Target, a TfoX/Sxy family protein from Actinomycetes (possibly a single domain of it): MELLDRVRTLLPDAEEKRMFGGVSFMVEGAMAVAVGPDGLMVRVDRAERESLLDRPGVAEQRMGERVMGGWVRVDAGALAEDAVLREWVGRVVA

Starting binder, a nanobody (VHH): EVQLVESGGGLVQAGGSLRLSCVASGIDISEHLMAWYRQPPGNERDWVATIIFDKTAYADSVKGRFTVSRDNAKNTLYLQMNSLEPEDTATYYCWDTDLRIWGQGTLVTVSS

Predicted complex (target, then binder):
Amino acid sequence: MELLDRVRTLLPDAEEKRMFGGVSFMVEGAMAVAVGPDGLMVRVDRAERESLLDRPGVAEQRMGERVMGGWVRVDAGALAEDAVLREWVGRVVA
Amino acid sequence: EVQLVESGGGLVQAGGSLRLSCVASGIDISEHLMAWYRQPPGNERDWVATIIFDKTAYADSVKGRFTVSRDNAKNTLYLQMNSLEPEDTATYYCWDTDLRIWGQGTLVTVSS
């Protein structure tokens, strides 16, 4: 099952909007996660970002040359297990 | 204290233009993913436009008519609205996605 469909299963009530070449899921009316070609873009607290970047398959989310400091990107390979995907998606609904 | 304060709303005839401002205080928004949303009377908030650095994205309903921009020196986000239609009538909200905060909203009424 494609990553997009797996996220749809976890967020069945979220509206989807296309932005920046990917699909953004709106939680409580605002963008919270996005599925792109490289994996999942996840909104995180800026204070947590540095520690989250230490996890395998987690990288800075970039827009062009510049880093989006309130977000991380999680590689699709790191999301192969449903429990891992649920954990990441659960961050934005909590 | 962090705040987003919208202004520039008002009554305008169809076909007209307005420019909305969102002034941020208490935090620097220059590197944040900022957005405009609108809430038509009796409806849910709906996404209008997003800006991060020099990249922008727009809802299909406003493409070609609305332009989001910002002035980092003034810590201010803008929404230029041209060719306004009665369906654009709504309260417009500034949203900081990084901090998860809304502004108070500014009402735009477009009369036919």

The site spanned strands and loops of the target, with a hydrophobic surface formed by M19, F20, M31, M63, M68 and W71 and basic side chains at K17, R43, R46 and R66. The binder met it with all three CDR loops and part of its framework. Residues are numbered sequentially along each chain, not by an antibody scheme.

Every structure and outcome here was computed, and none was measured. Each design was built on and compared with the incumbent, the best binder up to that point.

## Design 1: F53S

On this prediction, F53S would make binding weaker. In the binder's CDR2, F53 had rested against the target's M63, R66 and V67. With serine, the binder could not be placed reliably, probably because a small polar side chain cannot cover that surface. The starting binder remained the incumbent.

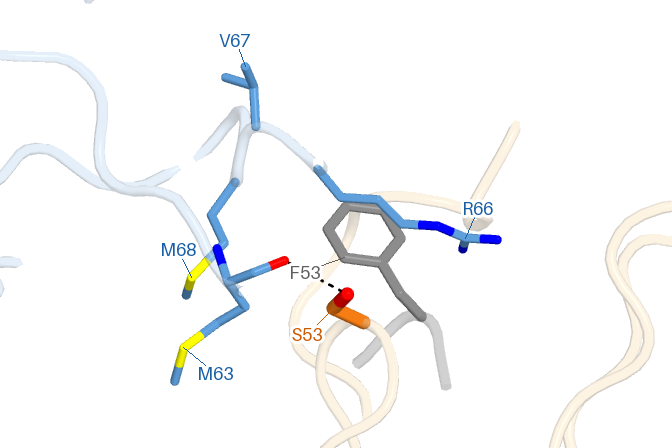
F53S beside target M63, R66, V67 and M68, with the old side chain gray, the new one orange and target residues blue. Here and below, any dashes link polar atoms that lie close in one sampled model; a bond that most other predictions lack is treated as absent in the text.

## Design 2: M34A

With M34A, predicted binding held about steady. Neither methionine nor alanine at this CDR1 position made lasting contact with the target, which may explain the indifference. The binder's F53 additionally reached target M68, but the mutation was not kept.

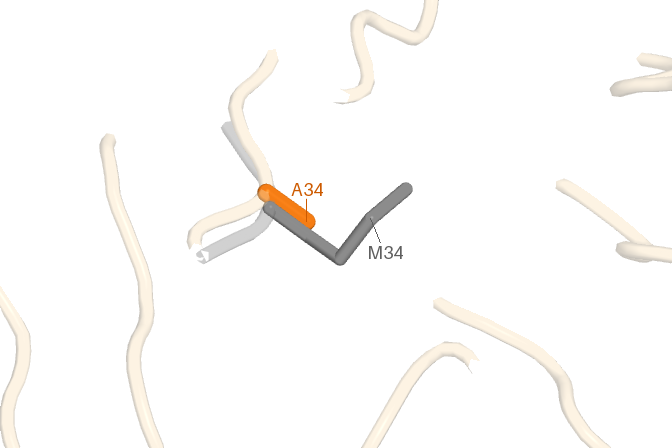
M34A, with no target residue near enough to draw.

## Design 3: T56I and L99G

Carrying T56I and L99G, the binder was expected to attach more firmly. Position 56 in CDR2 only grazed target F20 before and after, and position 99 in CDR3 had no lasting contact in either form.

The gains lay elsewhere: the backbone of binder E31 hydrogen-bonded to target R46, binder T50 met target M19, and binder F53 met target M68. Flexible glycine or the more hydrophobic isoleucine may have helped the loops settle, but neither can be credited alone. Both were carried forward in the new incumbent.

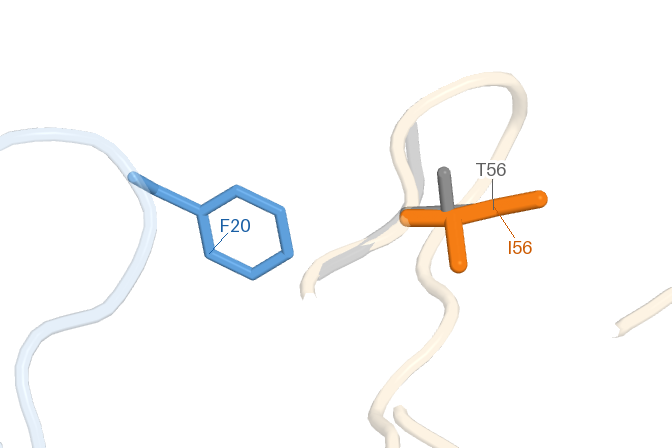
T56I beside target F20.

## Design 4: L33F and W95M

Swapping in L33F and W95M gave a weaker predicted binder. In CDR1, L33 had nestled against the target's M31, M68 and W71, and phenylalanine kept these while adding F20 and M41. In CDR3, methionine retained tryptophan's contact with target A30.

The wider contacts do not explain the loss. The ring may have crowded position 33, or methionine may have filled position 95 less well. Both were dropped.

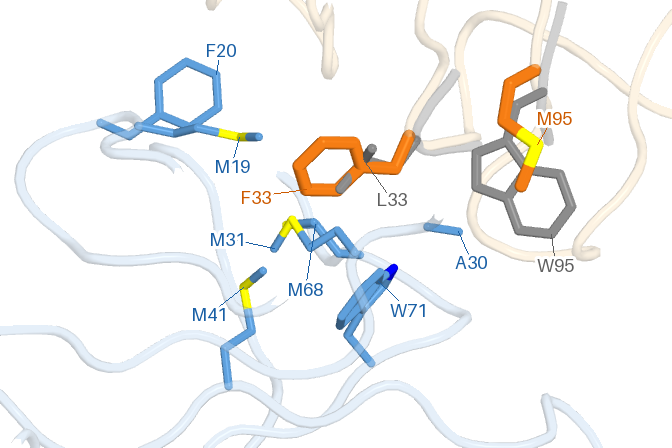
L33F and W95M among target F20, A30, M31, M41, M68 and W71.

## Design 5: F53M

F53M was predicted to make binding much weaker. The incumbent's F53 lay against the target's M63, R66, V67 and M68, whereas methionine left the binder's placement uncertain. Methionine is hydrophobic but flexible, so the patch may need a rigid, flat face. F53 stayed.

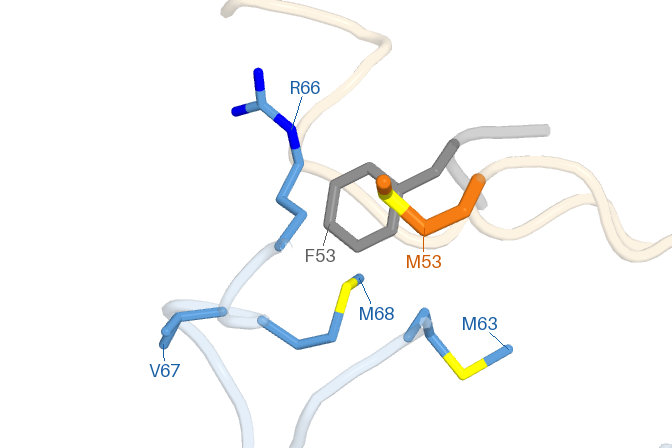
F53M beside target M63, R66, V67 and M68.

## Design 6: F53L

With F53L, modelled binding weakened sharply. No dependable complex emerged to replace the one in which phenylalanine covered the target's loop around M63 and M68. Leucine preserves hydrophobicity but loses the ring, again suggesting that shape mattered. It was discarded.

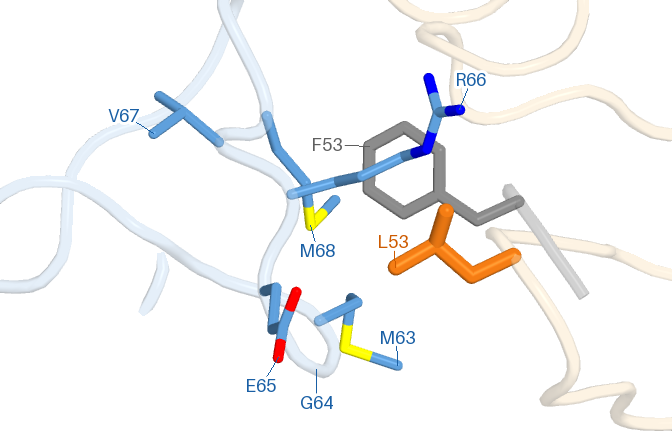
F53L beside the target loop from M63 to M68.

## Design 7: L33I and R100V

Carrying L33I and R100V, the binder was predicted to attach less firmly, and its position on the target became uncertain. Isoleucine branches closer to the backbone than leucine and may have fitted poorly against target M31, M68 and W71.

In CDR3, R100 had touched target R43 despite their shared positive charge. Valine removed that charge pairing, but also the long side chain that made the contact. Either mutation could have been responsible, and neither was kept.

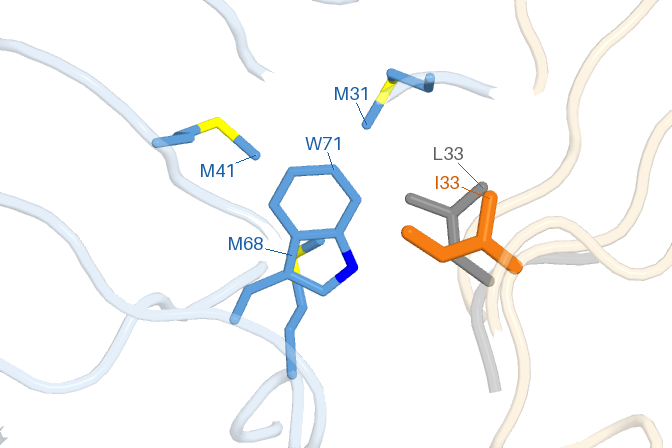
L33I beside target M31, M41, M68 and W71.

## Design 8: T97L

Swapping in T97L left a far weaker binder in the prediction. T97 in CDR3 had leaned on target W71, and with leucine no reliable arrangement was found. A purely hydrophobic side chain may be unwelcome here, close to the target's charged R43. The incumbent stood.

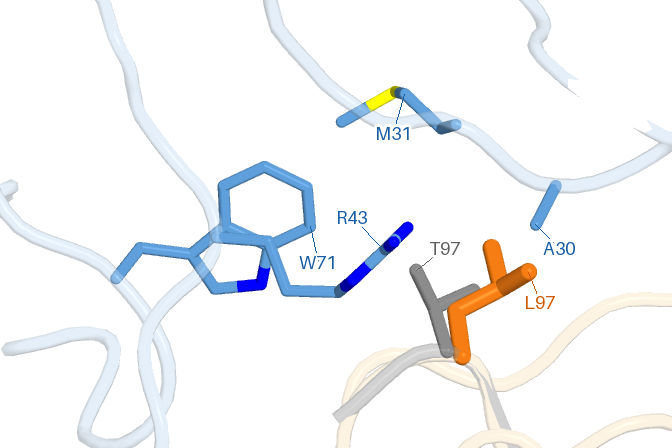
T97L beside target A30, M31, R43 and W71.

## Design 9: K55R

On this prediction, K55R would leave binding essentially unchanged. Lysine and arginine at this CDR2 position both lay along target F20 and M63. The contact probably relied on the hydrocarbon stem they share more than on the charged tip. K55 was retained.

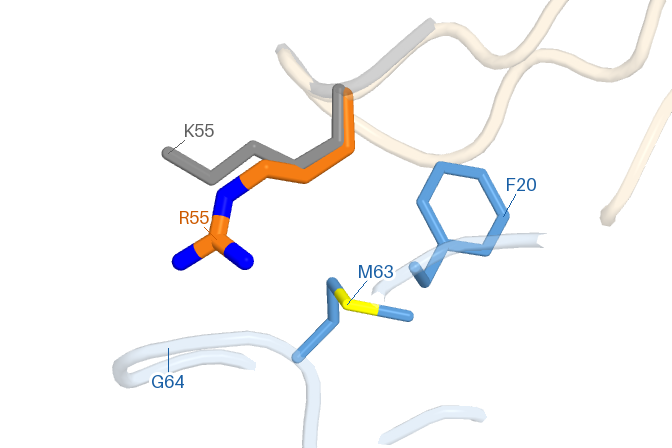
K55R beside target F20, M63 and G64.

## Design 10: F53V

With F53V, computed binding fell steeply, and the binder had no well-defined position. Short, branched valine presumably could not span the target's M63, R66, V67 and M68 as phenylalanine had. It was set aside.

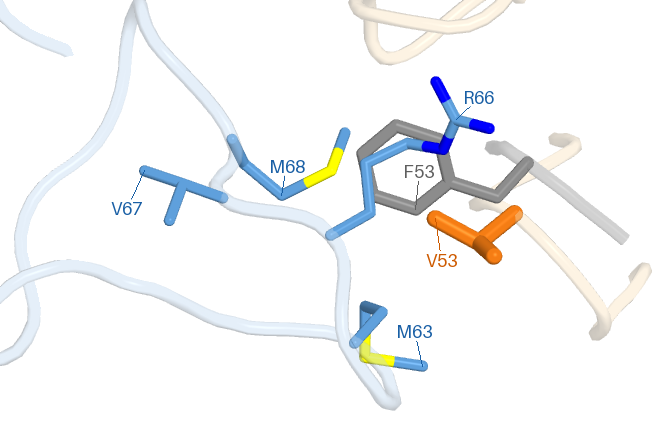
F53V beside target M63, R66, V67 and M68.

## Design 11: L33F and R100P

Carrying L33F and R100P, the binder was expected to attach far less firmly. The prediction was too uncertain to show what replaced the contacts of binder L33 with target M31, M68 and W71, or of binder R100 with target R43.

F33 had been compatible with a defined complex in design 4, which casts suspicion on proline and its restriction of the CDR3 backbone, although R100P was not tested alone. Both mutations were dropped.

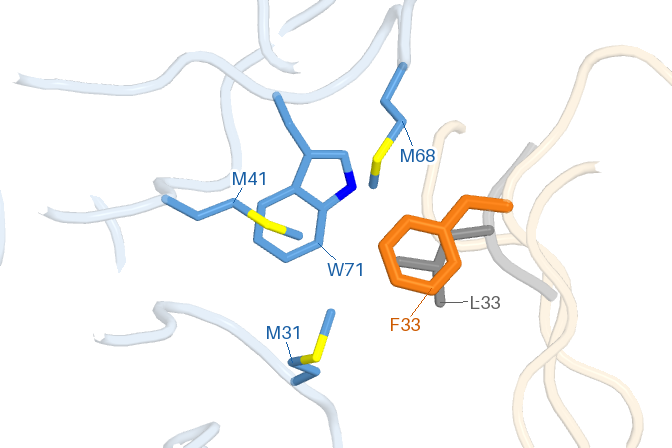
L33F beside target M31, M41, M68 and W71.

## Design 12: F53A

Swapping in F53A produced a much weaker predicted binder that could not be placed with any certainty. Alanine removes the whole ring and leaves only a methyl group, which probably exposed the target patch from M63 to M68. F53 stayed.

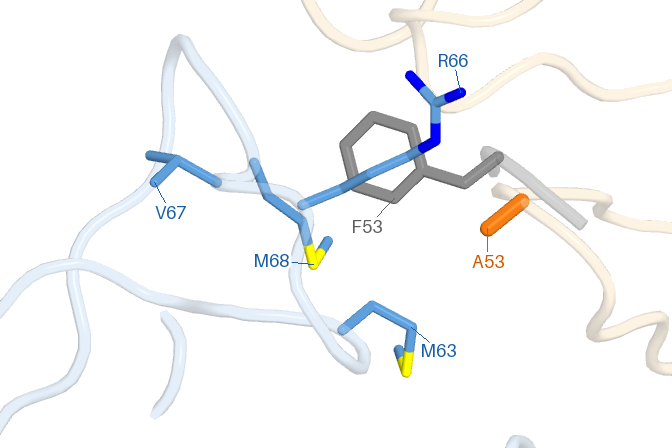
F53A beside target M63, R66, V67 and M68.

## Design 13: L33M and F53W

Together, L33M and F53W were predicted to make binding much weaker, with no trustworthy complex. The original leucine and phenylalanine had both touched target M68, so the pair altered neighbouring parts of one hydrophobic surface. Tryptophan is aromatic but may have been too large, and methionine may have been too flexible. Their effects could not be separated, and neither was kept.

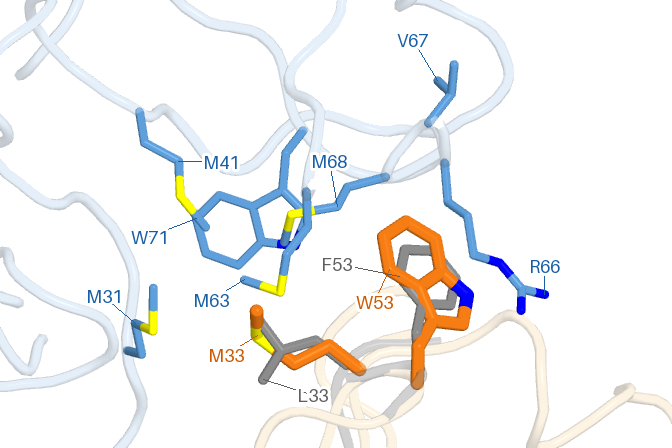
F53W and L33M among target M31, M63, R66, M68 and W71.

## Design 14: T97E

With T97E, predicted binding improved. Where threonine had touched target W71, glutamate lay against target M31. Binder R100 gained a hydrogen bond to the backbone of target M31, while the backbone of binder E31 lost its bond to target R46.

Glutamate formed no salt bridge, but its negative charge may have suited the surroundings of target R43 and R46. This design became the incumbent.

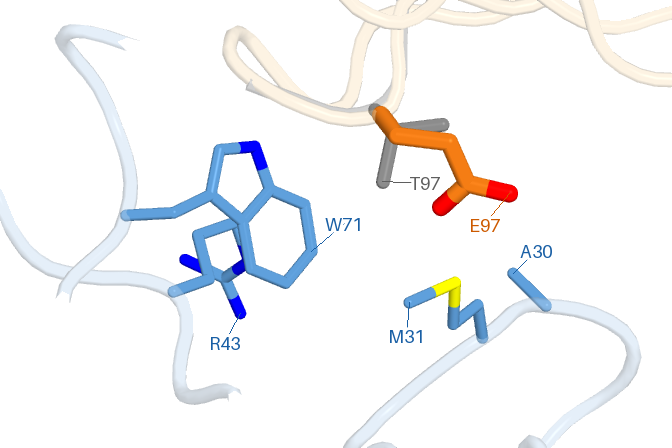
T97E beside target A30, M31, R43 and W71.

## Design 15: E97D

Carrying E97D, the binder was expected to attach more firmly still. Aspartate gave up glutamate's contact with target M31, formed a salt bridge with target R46, and both touched and hydrogen-bonded to target W71. Being one carbon shorter apparently put the carboxylate where it could serve both partners.

Binder W95 also gained contact with target R43. Binder D98 lost its hydrogen bond to target W71, and binder R100 lost its hold on target M31 and R43. D97 was carried forward.

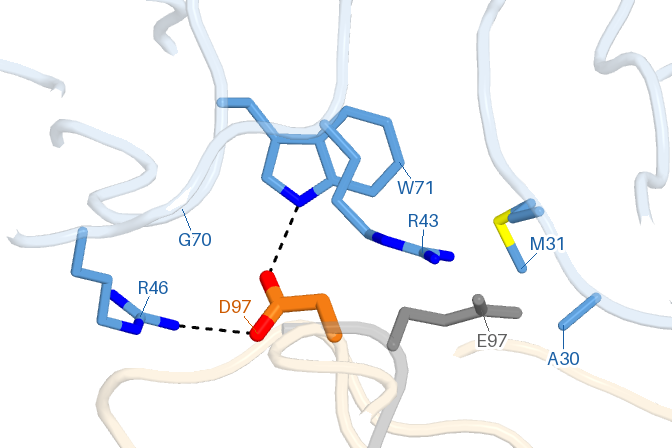
E97D beside target M31, R43, R46 and W71.

## Design 16: H32M and I52M

Swapping in H32M and I52M gave a far weaker binder in the model. In CDR1, H32 had lain against target R46 and hydrogen-bonded to it, whereas methionine made no lasting contact. In CDR2, M52 kept isoleucine's contacts with target F20, M63 and M68.

Binder E31 also lost its salt bridge to target R66, and binder L33 lost contact with target M31 and M68. The losses clustered in CDR1, hinting at position 32 without proving it. Both mutations were dropped.

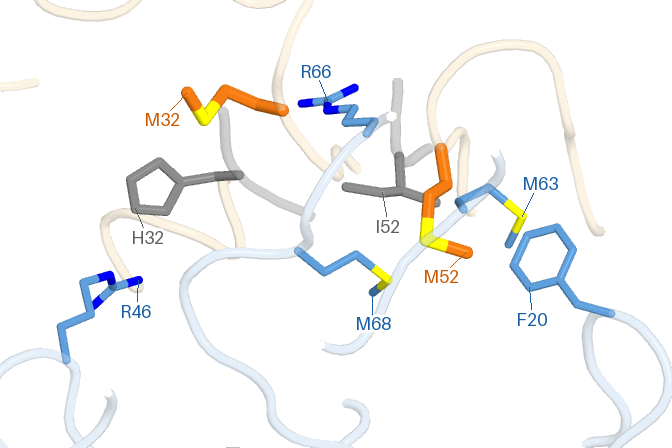
I52M and H32M among target F20, R46, M63, R66 and M68.

## Design 17: H32M

On this prediction, H32M alone would make binding much weaker. Methionine merely brushed target R46, without histidine's hydrogen bond, and binder L33 came away from target M31, M68 and W71. New contacts, including a salt bridge from binder D97 to target R43, did not compensate.

Histidine therefore seemed to anchor CDR1 and hold its neighbour in place. H32M was enough for a large loss, leaving the effect of I52M unresolved. H32 stayed.

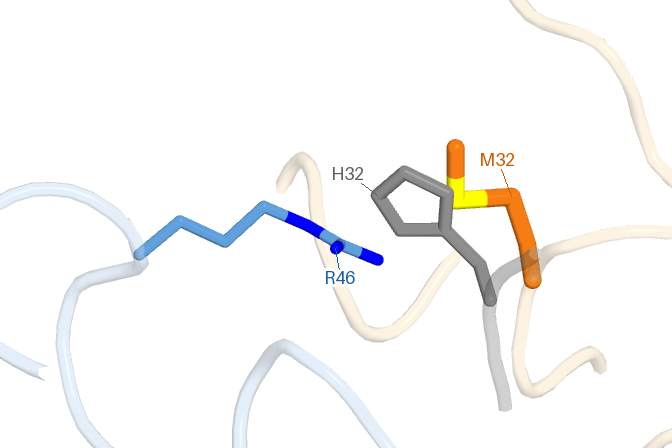
H32M beside target R46.

## Design 18: I56T and D97T

With I56T and D97T, both returns to starting residues, predicted binding weakened greatly. Position 56 still only skimmed target F20. T97 kept contact with target W71 but lost aspartate's hydrogen bond to it and the salt bridge to target R46.

Binder T50 and W95 lost contact with target M19 and R43, respectively, although binder D98 regained its bond to target W71. Designs 14 and 15 make the missing carboxylate a likely cause, but I56T may have contributed. Neither reversal was kept.

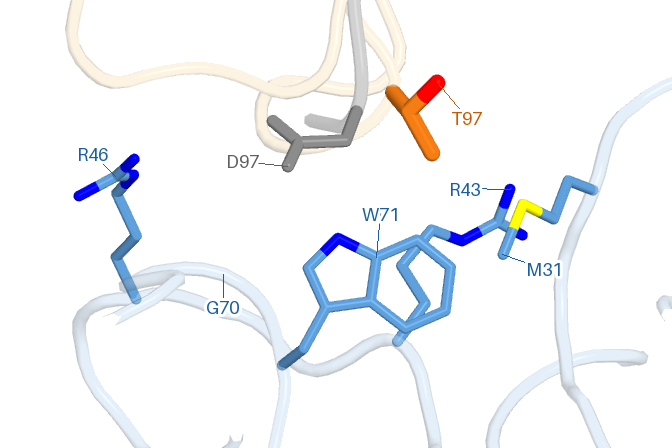
D97T beside target M31, R43, R46 and W71.

## The final binder

Design 15 was the best overall. With T56I, L99G and T97D relative to the start, it was predicted to bind far better, through a confidently modelled interface.

Final sequence: EVQLVESGGGLVQAGGSLRLSCVASGIDISEHLMAWYRQPPGNERDWVATIIFDKIAYADSVKGRFTVSRDNAKNTLYLQMNSLEPEDTATYYCWDDDGRIWGQGTLVTVSS

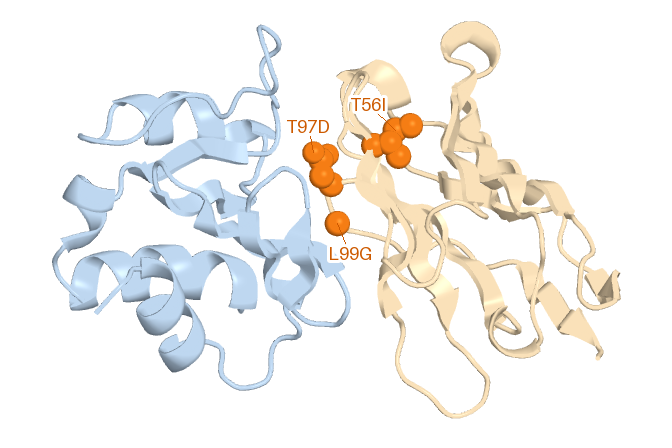
The whole final complex, with the target pale blue, the binder pale orange and side chains that differ from the start as orange spheres.

The predictions favored a binder that covers the target's hydrophobic surface and offers polar partners to its R46. At binder position 53, they favored phenylalanine against target M63, R66, V67 and M68, and every smaller or nonaromatic replacement tried fared worse. Binder L33, W47 and I52 supplied further hydrophobic contacts. Every design that changed L33 lost ground, though always with a second mutation.

Around target R46, the predictions favored histidine at binder position 32 and an acid at 97, preferably aspartate, beside the existing salt bridge from D98. They favored I56 and G99 as a pair, and tolerated alanine at 34 and arginine at 55. The changes to avoid were removing the ring at 53, placing methionine at 32 or leucine at 97, and possibly introducing proline at 100.